Target, an AlpA family phage regulatory protein from Betaproteobacteria, possibly one domain of it: MLQISRSTAQAPTPALEKVPAAARRMGCSISGVYREIRAKRLGPLVKLSARSSALPSASVDSWIAARIAEAKQNTTGEKTDSAV
Starting binder, a 94-residue minibinder: SSPYSILVVRFRSEDEEDANAVADEISEELDKKLDNWPIFDFFEDDDDDDNIWIIVLEVEKSSVEKAIKIVKRIIEKHRKRKKDFELDSIEVIN

In silico complex, binder last:
């Protein structure tokens, strides 16, 4: 009997991704990723070993969502003009 | 406001083993000469040819010049041995 386990995997495991992958998803340079980490808009950086780190993919997702939300807010131009 | 700076080091090496040796040597020198350096990350840059490697390290702001000297010295040592080795850049993020 075939179980559709993938459809019930609504308990996603936390994923980690390397900084080059995050940079590609964010559309910025490697340094840009580290600037966002320093500014605390992204992270935390997770130590995998003495010479390796990664980012929580959820943090990258949230960063992207925030940038999209910001762009939508600017596009809608919702301004607090006086009542017409 | 952080007491640390982040250094993003880009260097060219055609050989992963040689690139790993550079990363290992830099890490060992930092352990000997600096008191605290919380981040070390090392990976190949996928945006270019397969020959660019990136080392990212976080050092105390008072140690930035020393860290840069260490990086430059080690990369220059390897460049003297193999001509395909080259330091591309060191970017400082404060």
């Amino acid at each position: 009997m075939l179980q559709i386990s993938r459809s019930t995997a609504q308990a996603p495991t936390p994923a980690l991704e390397k900084v080059p992958a995050a940079a590609r998803r964010m559309g910025c340079s490697i340094s840009g990723v580290y600037r966002e980490i320093r500014a605390k808009r992204l992270g935390p950086l997770v130590k995998l070993s003495a010479r390796s780190s990664a980012l929580p993919s959820a943090s990258v997702d949230s960063w992207i969502a925030a940038r999209i939300a910001e762009a939508k807010q600017n596009t809608t131009g919702e301004k607090t003009d006086s009542a017409v | 406001s952080s007491p640390y700076s982040i250094l993003v080091v880009r260097f060219r090496s055609e050989d992963e083993e040689d690139a790993n040796a550079v990363a290992d040597e830099i890490s060992e020198e930092l352990d000997k000469k600096l008191d605290n350096w919380p981040i070390f990350d090392f990976f190949e840059d996928d945006d270019d040819d397969d020959n660019i490697w990136i080392i990212v390290l976080e050092v105390e702001k008072s140690s930035v010049e020393k860290a840069i000297k260490i990086v430059k010295r080690i990369i220059e040592k390897h460049r003297k041995r193999k001509k395909d080795f080259e330091l591309d850049s060191i970017e400082v993020i404060n």

The site on the target combines helix residues (V19, P20, R24, I30, S31, Y34, R35, R38), strand residues (K47, S52, S53) and loop residues (K18, L45, A50, R51). It is rich in positive charge, with greasy patches around I30 and Y34. The starting binder meets the charge with acids: D24 pairs with the target's R51, D41 with K18, D46 with R24, E58 with R38 and E91 with R35. Its F43 sits against V19, P20 and I30. Every structure and every change in binding described here is a computer model's output; nothing was measured in a laboratory. Each round edits the best design so far, and edits are kept only if the new design is predicted to be better.

Round 1. In the binder's strand 2, D41Y swaps an acid for a large aromatic, and E44F does much the same nearby. How does the pair fare?
Prediction: the edited design is expected to be a far weaker binder, so neither edit is kept. D41 had paired with the target's K18 and hydrogen-bonded to Y34 and the backbone of S53, while E44 had only grazed P20. The model no longer places the edited binder reliably. Tyrosine has no negative charge to offer K18, which may be part of the reason.

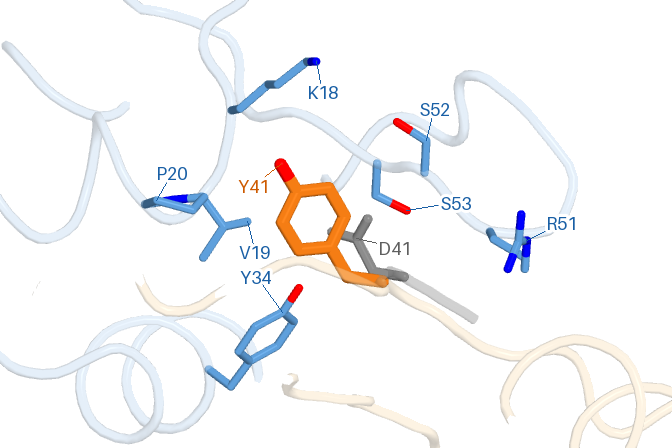
Close-up of D41Y, with the binder's old side chain in gray, the new one in orange and target residues, including K18, Y34 and S53, in blue. These views use one predicted model apiece and draw its polar contacts as dashes; the text counts only contacts that most of the models share.

Round 2. R10F, in strand 1, replaces a charged side chain with an aromatic one; I54V, in strand 3, trims a greasy one. What follows?
Prediction: the pair is expected to enhance affinity, and both edits carry forward. R10 had no steady contact with the target, whereas F10 rests against I30. V54 keeps the contact with I30 that I54 had. D45 now reaches I30 too, and F40 reaches Y34. A likely reason is the extra greasy surface around I30, though the two edits were not separated.

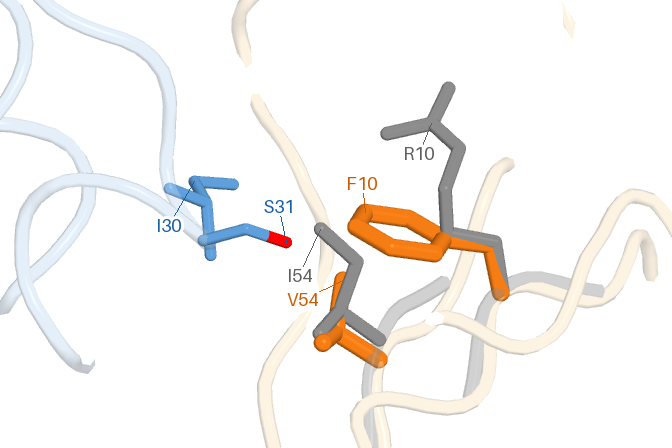
Close-up of R10F and I54V near the target's I30 and S31.

Round 3. A23V enlarges a small side chain in helix 1, and E91D shortens an acid in strand 4. Is the result stronger or weaker?
Prediction: by the score it is superior to the best design so far, and both edits stay. A23 had only brushed the target's R51; V23 makes fuller contact. D91 keeps the hydrogen bond to S31 and also sits against it. Meanwhile F40 trades its contacts with Y34, L45 and the S53 backbone for one with R51. The contacts do not show which edit matters.

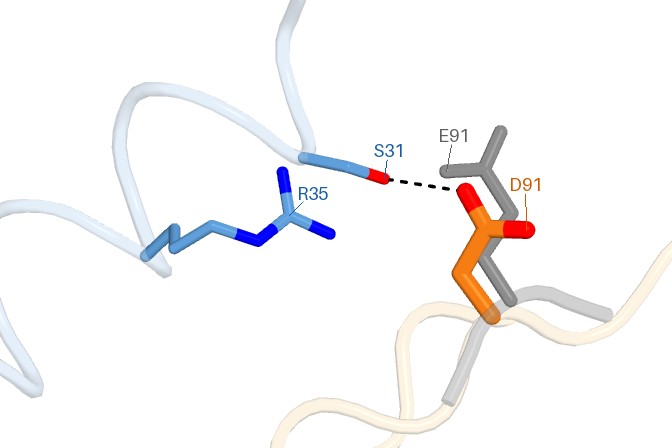
Close-up of E91D near the target's S31 and R35.

Round 4. D45M puts a greasy side chain in a loop, and D91K reverses the charge in strand 4. Does the design gain or lose?
Prediction: affinity is expected to stay about the same, so the best design so far keeps D45 and D91. M45 touches I30 less than D45 did. K91 still lies against S31 but loses the hydrogen bond. F40 regains Y34 and L45 while giving up R51, so these small gains and losses may offset one another.

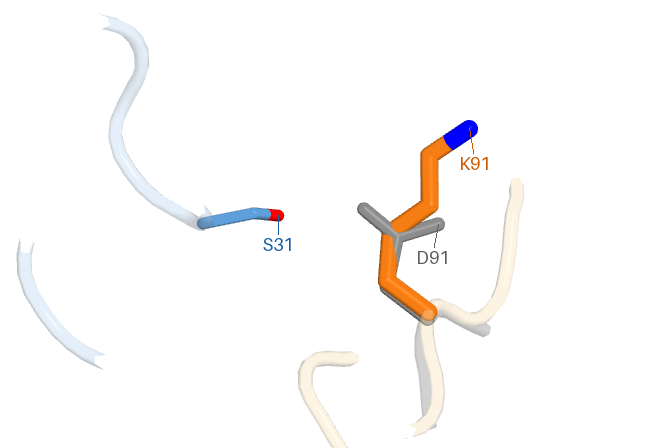
Close-up of D91K beside the target's S31.

Round 5. S2N changes one polar side chain for another near the start of the chain, and F40M replaces an aromatic with a flexible greasy side chain in strand 2. What is the effect?
Prediction: the new design is expected to be a stronger binder, and both edits are adopted. N2 touches R38 as S2 did. F40 had leaned on R51; M40 instead covers Y34 and L45, and its backbone hydrogen-bonds to S53. The neighboring I39 gains a backbone hydrogen bond to K47 and contact with R51. The salt bridge from E58 to R38 disappears. Methionine's better cover of greasy surface is a plausible reason, but S2N came with it.

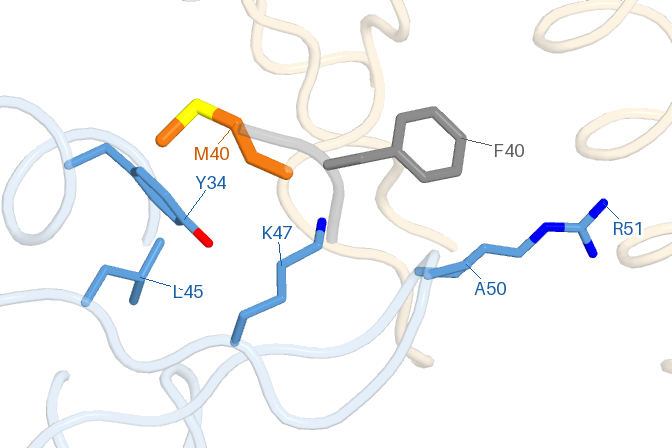
Close-up of F40M near the target's Y34, L45, K47, A50 and R51.

Round 6. S1D adds a negative charge at the chain's first residue, and M40L swaps one greasy side chain for another. Which way does this go?
Prediction: neither superior nor inferior by the score, beyond a negligible margin, so the edits are dropped. Residue 1 has no steady contact before or after. L40 keeps L45 and the backbone hydrogen bond to S53 but lets go of Y34, while I93 picks up S31. Leucine is similarly greasy, which may be why little changes.

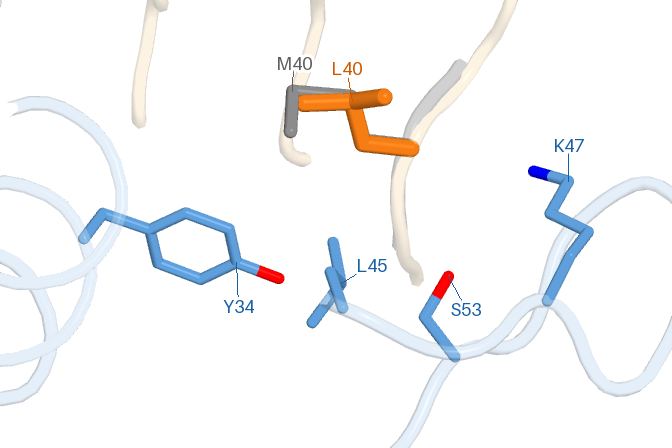
Close-up of M40L in round 6, near the target's Y34, L45, K47 and S53.

Round 7. M40L returns, now with K82G in a loop. Does the new partner alter the picture?
Prediction: expected affinity is essentially unchanged, and M40 and K82 remain. Position 82 does not steadily touch the target with either residue. L40 again keeps L45 and the S53 backbone bond without Y34, and the binder's W37 gains contact with A50. The loss of one contact and gain of another fit a level result.

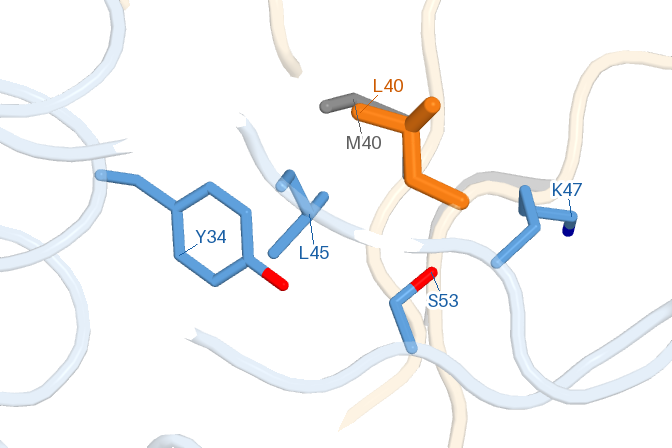
Close-up of M40L in round 7, near the target's Y34, L45, K47 and S53.

Round 8. F10L and F43M each replace an aromatic with a greasy chain that has no ring, in strands 1 and 2. Can the interface absorb that?
Prediction: the double edit is expected to reduce affinity greatly, and F10 and F43 are retained. L10 contacts S31 where F10 had met I30. M43 still touches V19, P20 and I30, so its own contacts do not explain the drop. The whole binder shifts, however, losing N2 and Y4 from R38 and V23 from R51. The missing rings may matter, but the edits cannot be told apart.

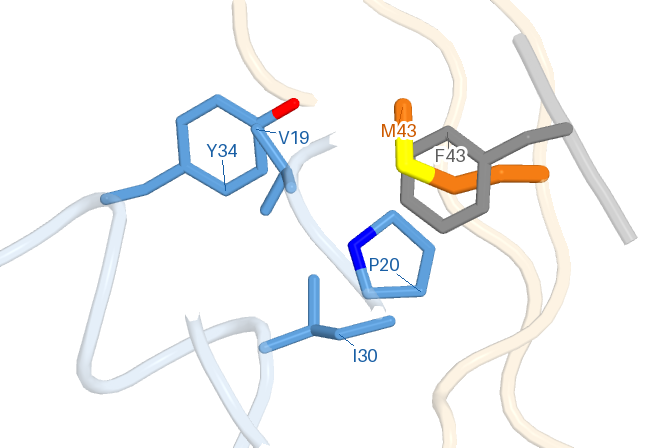
Close-up of F43M near the target's V19, P20, I30 and Y34.

Round 9. D41N removes a charge but keeps nearly the same size; I93T makes a greasy position in strand 4 more polar. How much does this matter?
Prediction: the variant is far inferior by the score, and the best design so far stands. D41 had its salt bridge to K18 and hydrogen bonds to Y34 and the S53 backbone; I93 had lain against Y34, R35 and R38. With both changed, the model finds no dependable placement. Asparagine is neutral and cannot replace the salt bridge, a possible cause, although I93T may share the blame.

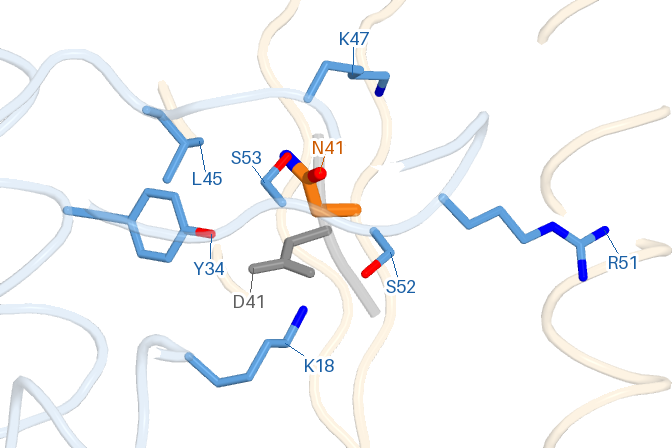
Close-up of D41N, with the variant laid onto the earlier design's pose, near target residues including K18, Y34 and S53.

Round 10. N2H brings a ring to the chain's start, alongside M40L. Is there a benefit?
Prediction: no real difference is expected, so N2 and M40 stay. H2 keeps touching R38 and adds a hydrogen bond to it. L40 loses Y34, keeps L45, and has backbone hydrogen bonds to both K47 and S53. The added polar contact seems to bring little, perhaps because it lies at the edge of the interface.

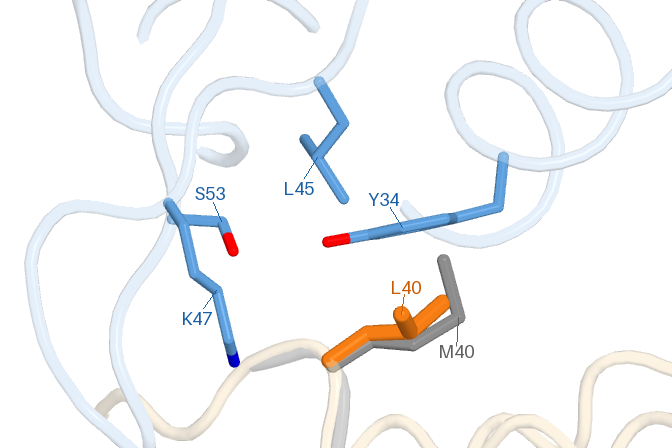
Close-up of M40L in round 10, near the target's Y34, L45, K47 and S53.

Round 11. S27A removes a hydroxyl from helix 1, and M40V shortens the side chain at position 40. What does the model say?
Prediction: the change is expected to leave affinity about where it was, and neither edit is taken up. S27 had scarcely met R51, and A27 does not steadily touch the target. V40 keeps only its backbone hydrogen bond to S53; being shorter, it probably cannot reach Y34 and L45. Elsewhere N20 gains a hydrogen bond to R51, and D41 reaches S52, which may compensate.

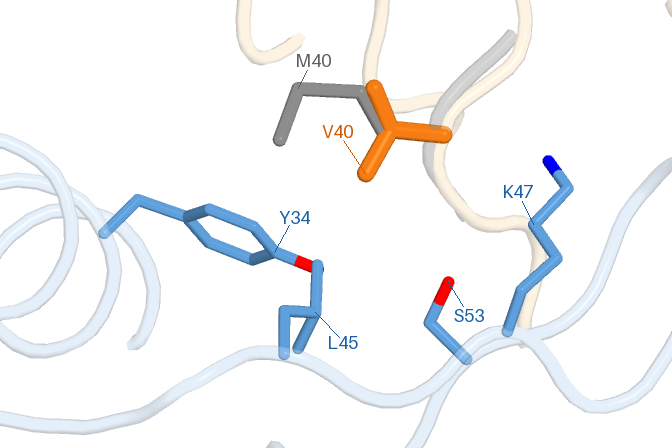
Close-up of M40V near the target's Y34, L45, K47 and S53.

Round 12. F43L removes an aromatic ring from strand 2, and V56T adds polarity in strand 3. Does the design hold?
Prediction: this is expected to be a far weaker binder, so F43 and V56 are kept. L43 still meets V19 and P20 but not I30, and T56 has little left of V56's contact with Y34. The binder moves, and N2 and Y4 lose R38 while F10 loses I30. Poorer filling of the greasy patch is a reasonable inference, with the two edits' shares unknown.

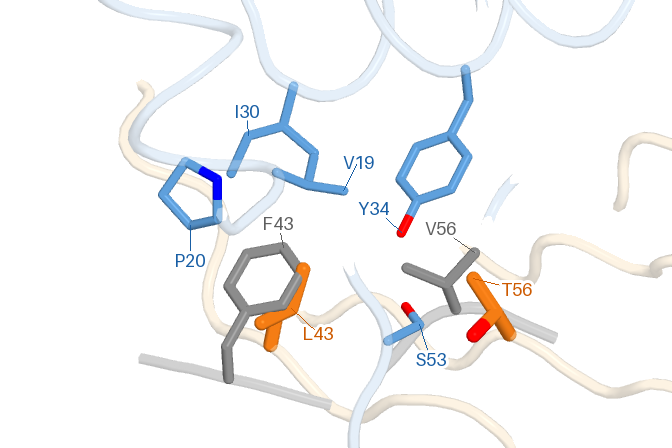
Close-up of F43L and V56T near the target's V19, P20, I30, Y34 and S53.

Round 13. Y4F strips a hydroxyl from strand 1, and D46Q neutralizes an acid in a loop. What is lost?
Prediction: almost nothing by the score, though the edits are not carried forward. Position 4 holds R38 through its backbone, and F4 does the same. Q46 gives up the salt bridge D46 made with R24 and finds no steady replacement. That charge pair may therefore contribute little here.

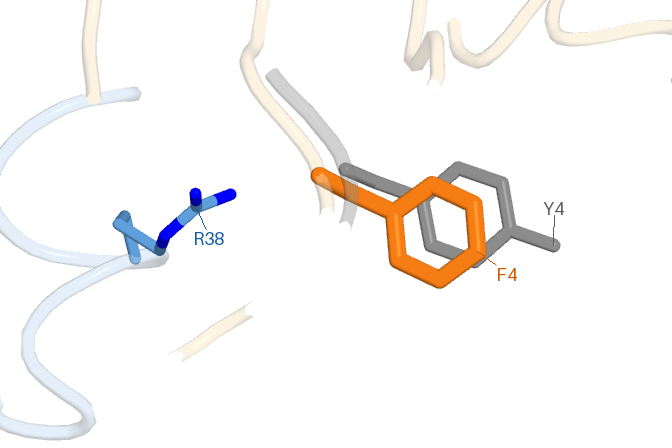
Close-up of Y4F near the target's R38.

Round 14. D46E lengthens the same acid, and I74V trims a side chain in helix 2. Does the extra reach help?
Prediction: expected affinity is again about level, and the best design so far is unchanged. E46 keeps its charge but only grazes R24, without the salt bridge. Position 74 has no steady contact either way. Like the previous round, this suggests that the pairing with R24 is not critical.

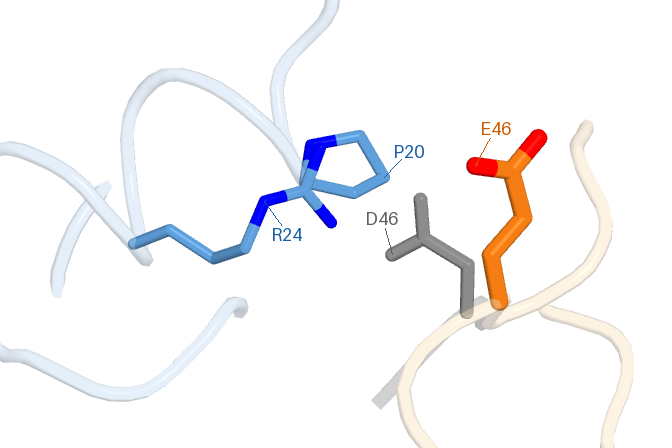
Close-up of D46E near the target's P20 and R24.

Round 15. I6P places a proline in strand 1, and I93F puts a larger, aromatic side chain in strand 4. What happens?
Prediction: the pair is expected to reduce affinity sharply, and both isoleucines remain. P6 touches R38 rather than Y34. F93 keeps Y34 and R35, adds S31 and loses R38, while N2 lets go of R38 as well. Phenylalanine's bulk may suit this spot poorly, but proline could equally be responsible.

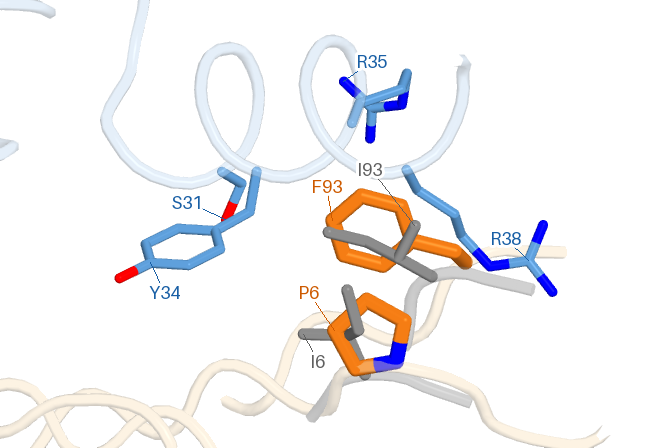
Close-up of I6P and I93F near the target's S31, Y34, R35 and R38.

Round 16. N2V makes the chain's start greasy, and D45M does the same in the loop. Better, worse or level?
Prediction: level, with no meaningful change in expected affinity, so N2 and D45 stay. V2 loses the contact with R38, and M45 only skims I30. Both positions probably sit where the interface can spare some contact.

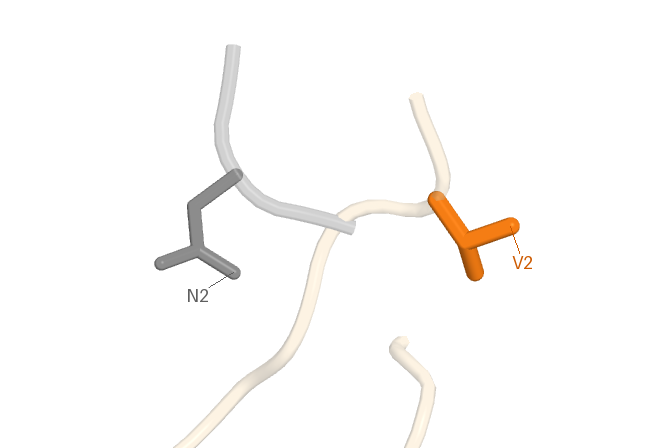
Close-up of N2V, with the old binder laid onto the new pose and no target residue close enough to be drawn.

Round 17. F43M appears again, this time with D91L, which turns an acid in strand 4 greasy. Does this pairing work?
Prediction: by the score it is far inferior, and F43 and D91 are kept. M43 holds P20 and I30 but loses V19. L91 swaps S31 for Y34, R35 and R38. The binder shifts, and the contacts of N2 and Y4 with R38 and of F10 with I30 all go. Loss of the aromatic ring at 43 may contribute, but D91L also removes a negative charge near arginines.

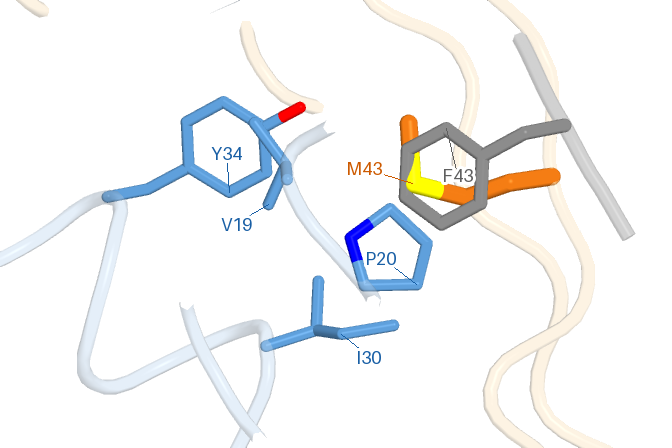
Close-up of F43M in round 17, near the target's V19, P20, I30 and Y34.

Round 18. V23A shrinks a side chain in helix 1, and I39T makes a loop residue more polar. How does the balance fall?
Prediction: the design is expected to bind about as well as before, and neither edit is adopted. A23 barely meets R51, whereas V23 had fuller contact. T39 keeps both the backbone hydrogen bond to K47 and the contact with R51. The preserved backbone bond may help explain the small effect.

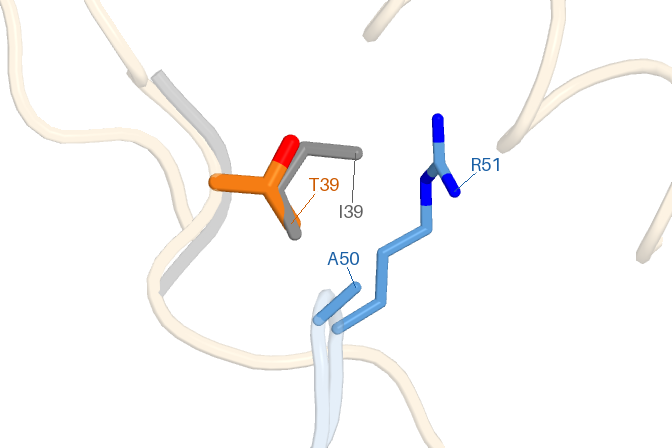
Close-up of I39T near the target's A50 and R51.

The overall best is the design from round 5, carrying S2N, R10F, A23V, F40M, I54V and E91D. By the score it is far superior to the starting binder.
Final design: SNPYSILVVFFRSEDEEDANAVVDEISEELDKKLDNWPIMDFFEDDDDDDNIWVIVLEVEKSSVEKAIKIVKRIIEKHRKRKKDFELDSIDVIN

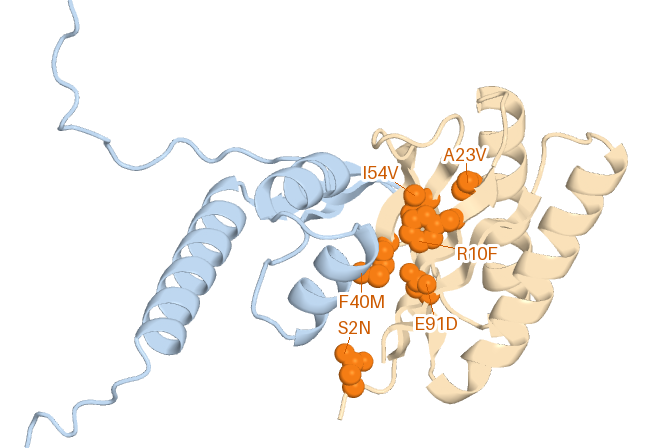
The whole final complex, with the target in pale blue, the binder in pale orange and the side chains that differ from the start as orange spheres.

What does this target want from a binder? The predictions favor an aromatic at 43 against V19, P20 and I30: methionine and leucine there always came with large predicted losses, though always beside another edit. They favor an acid at 41, facing K18, Y34 and S53, since tyrosine and asparagine both coincided with loss of a reliable pose. Isoleucine looks safest at 93, near Y34, R35 and R38; threonine and phenylalanine each appeared in much weaker predicted designs, again with partners. Phenylalanine at 10 and valine at 54 arrived together as a gain beside I30.

Position 40 accepts methionine, leucine or valine, with its backbone bond to S53 preserved throughout. Positions 2, 23, 39, 45 and 46 look forgiving in the changes tried, and position 91 tolerates aspartate or lysine. The predictions advise against removing the ring at 43 or the charge at 41, and suggest caution with proline at 6 and threonine at 56, whose separate effects remain unknown.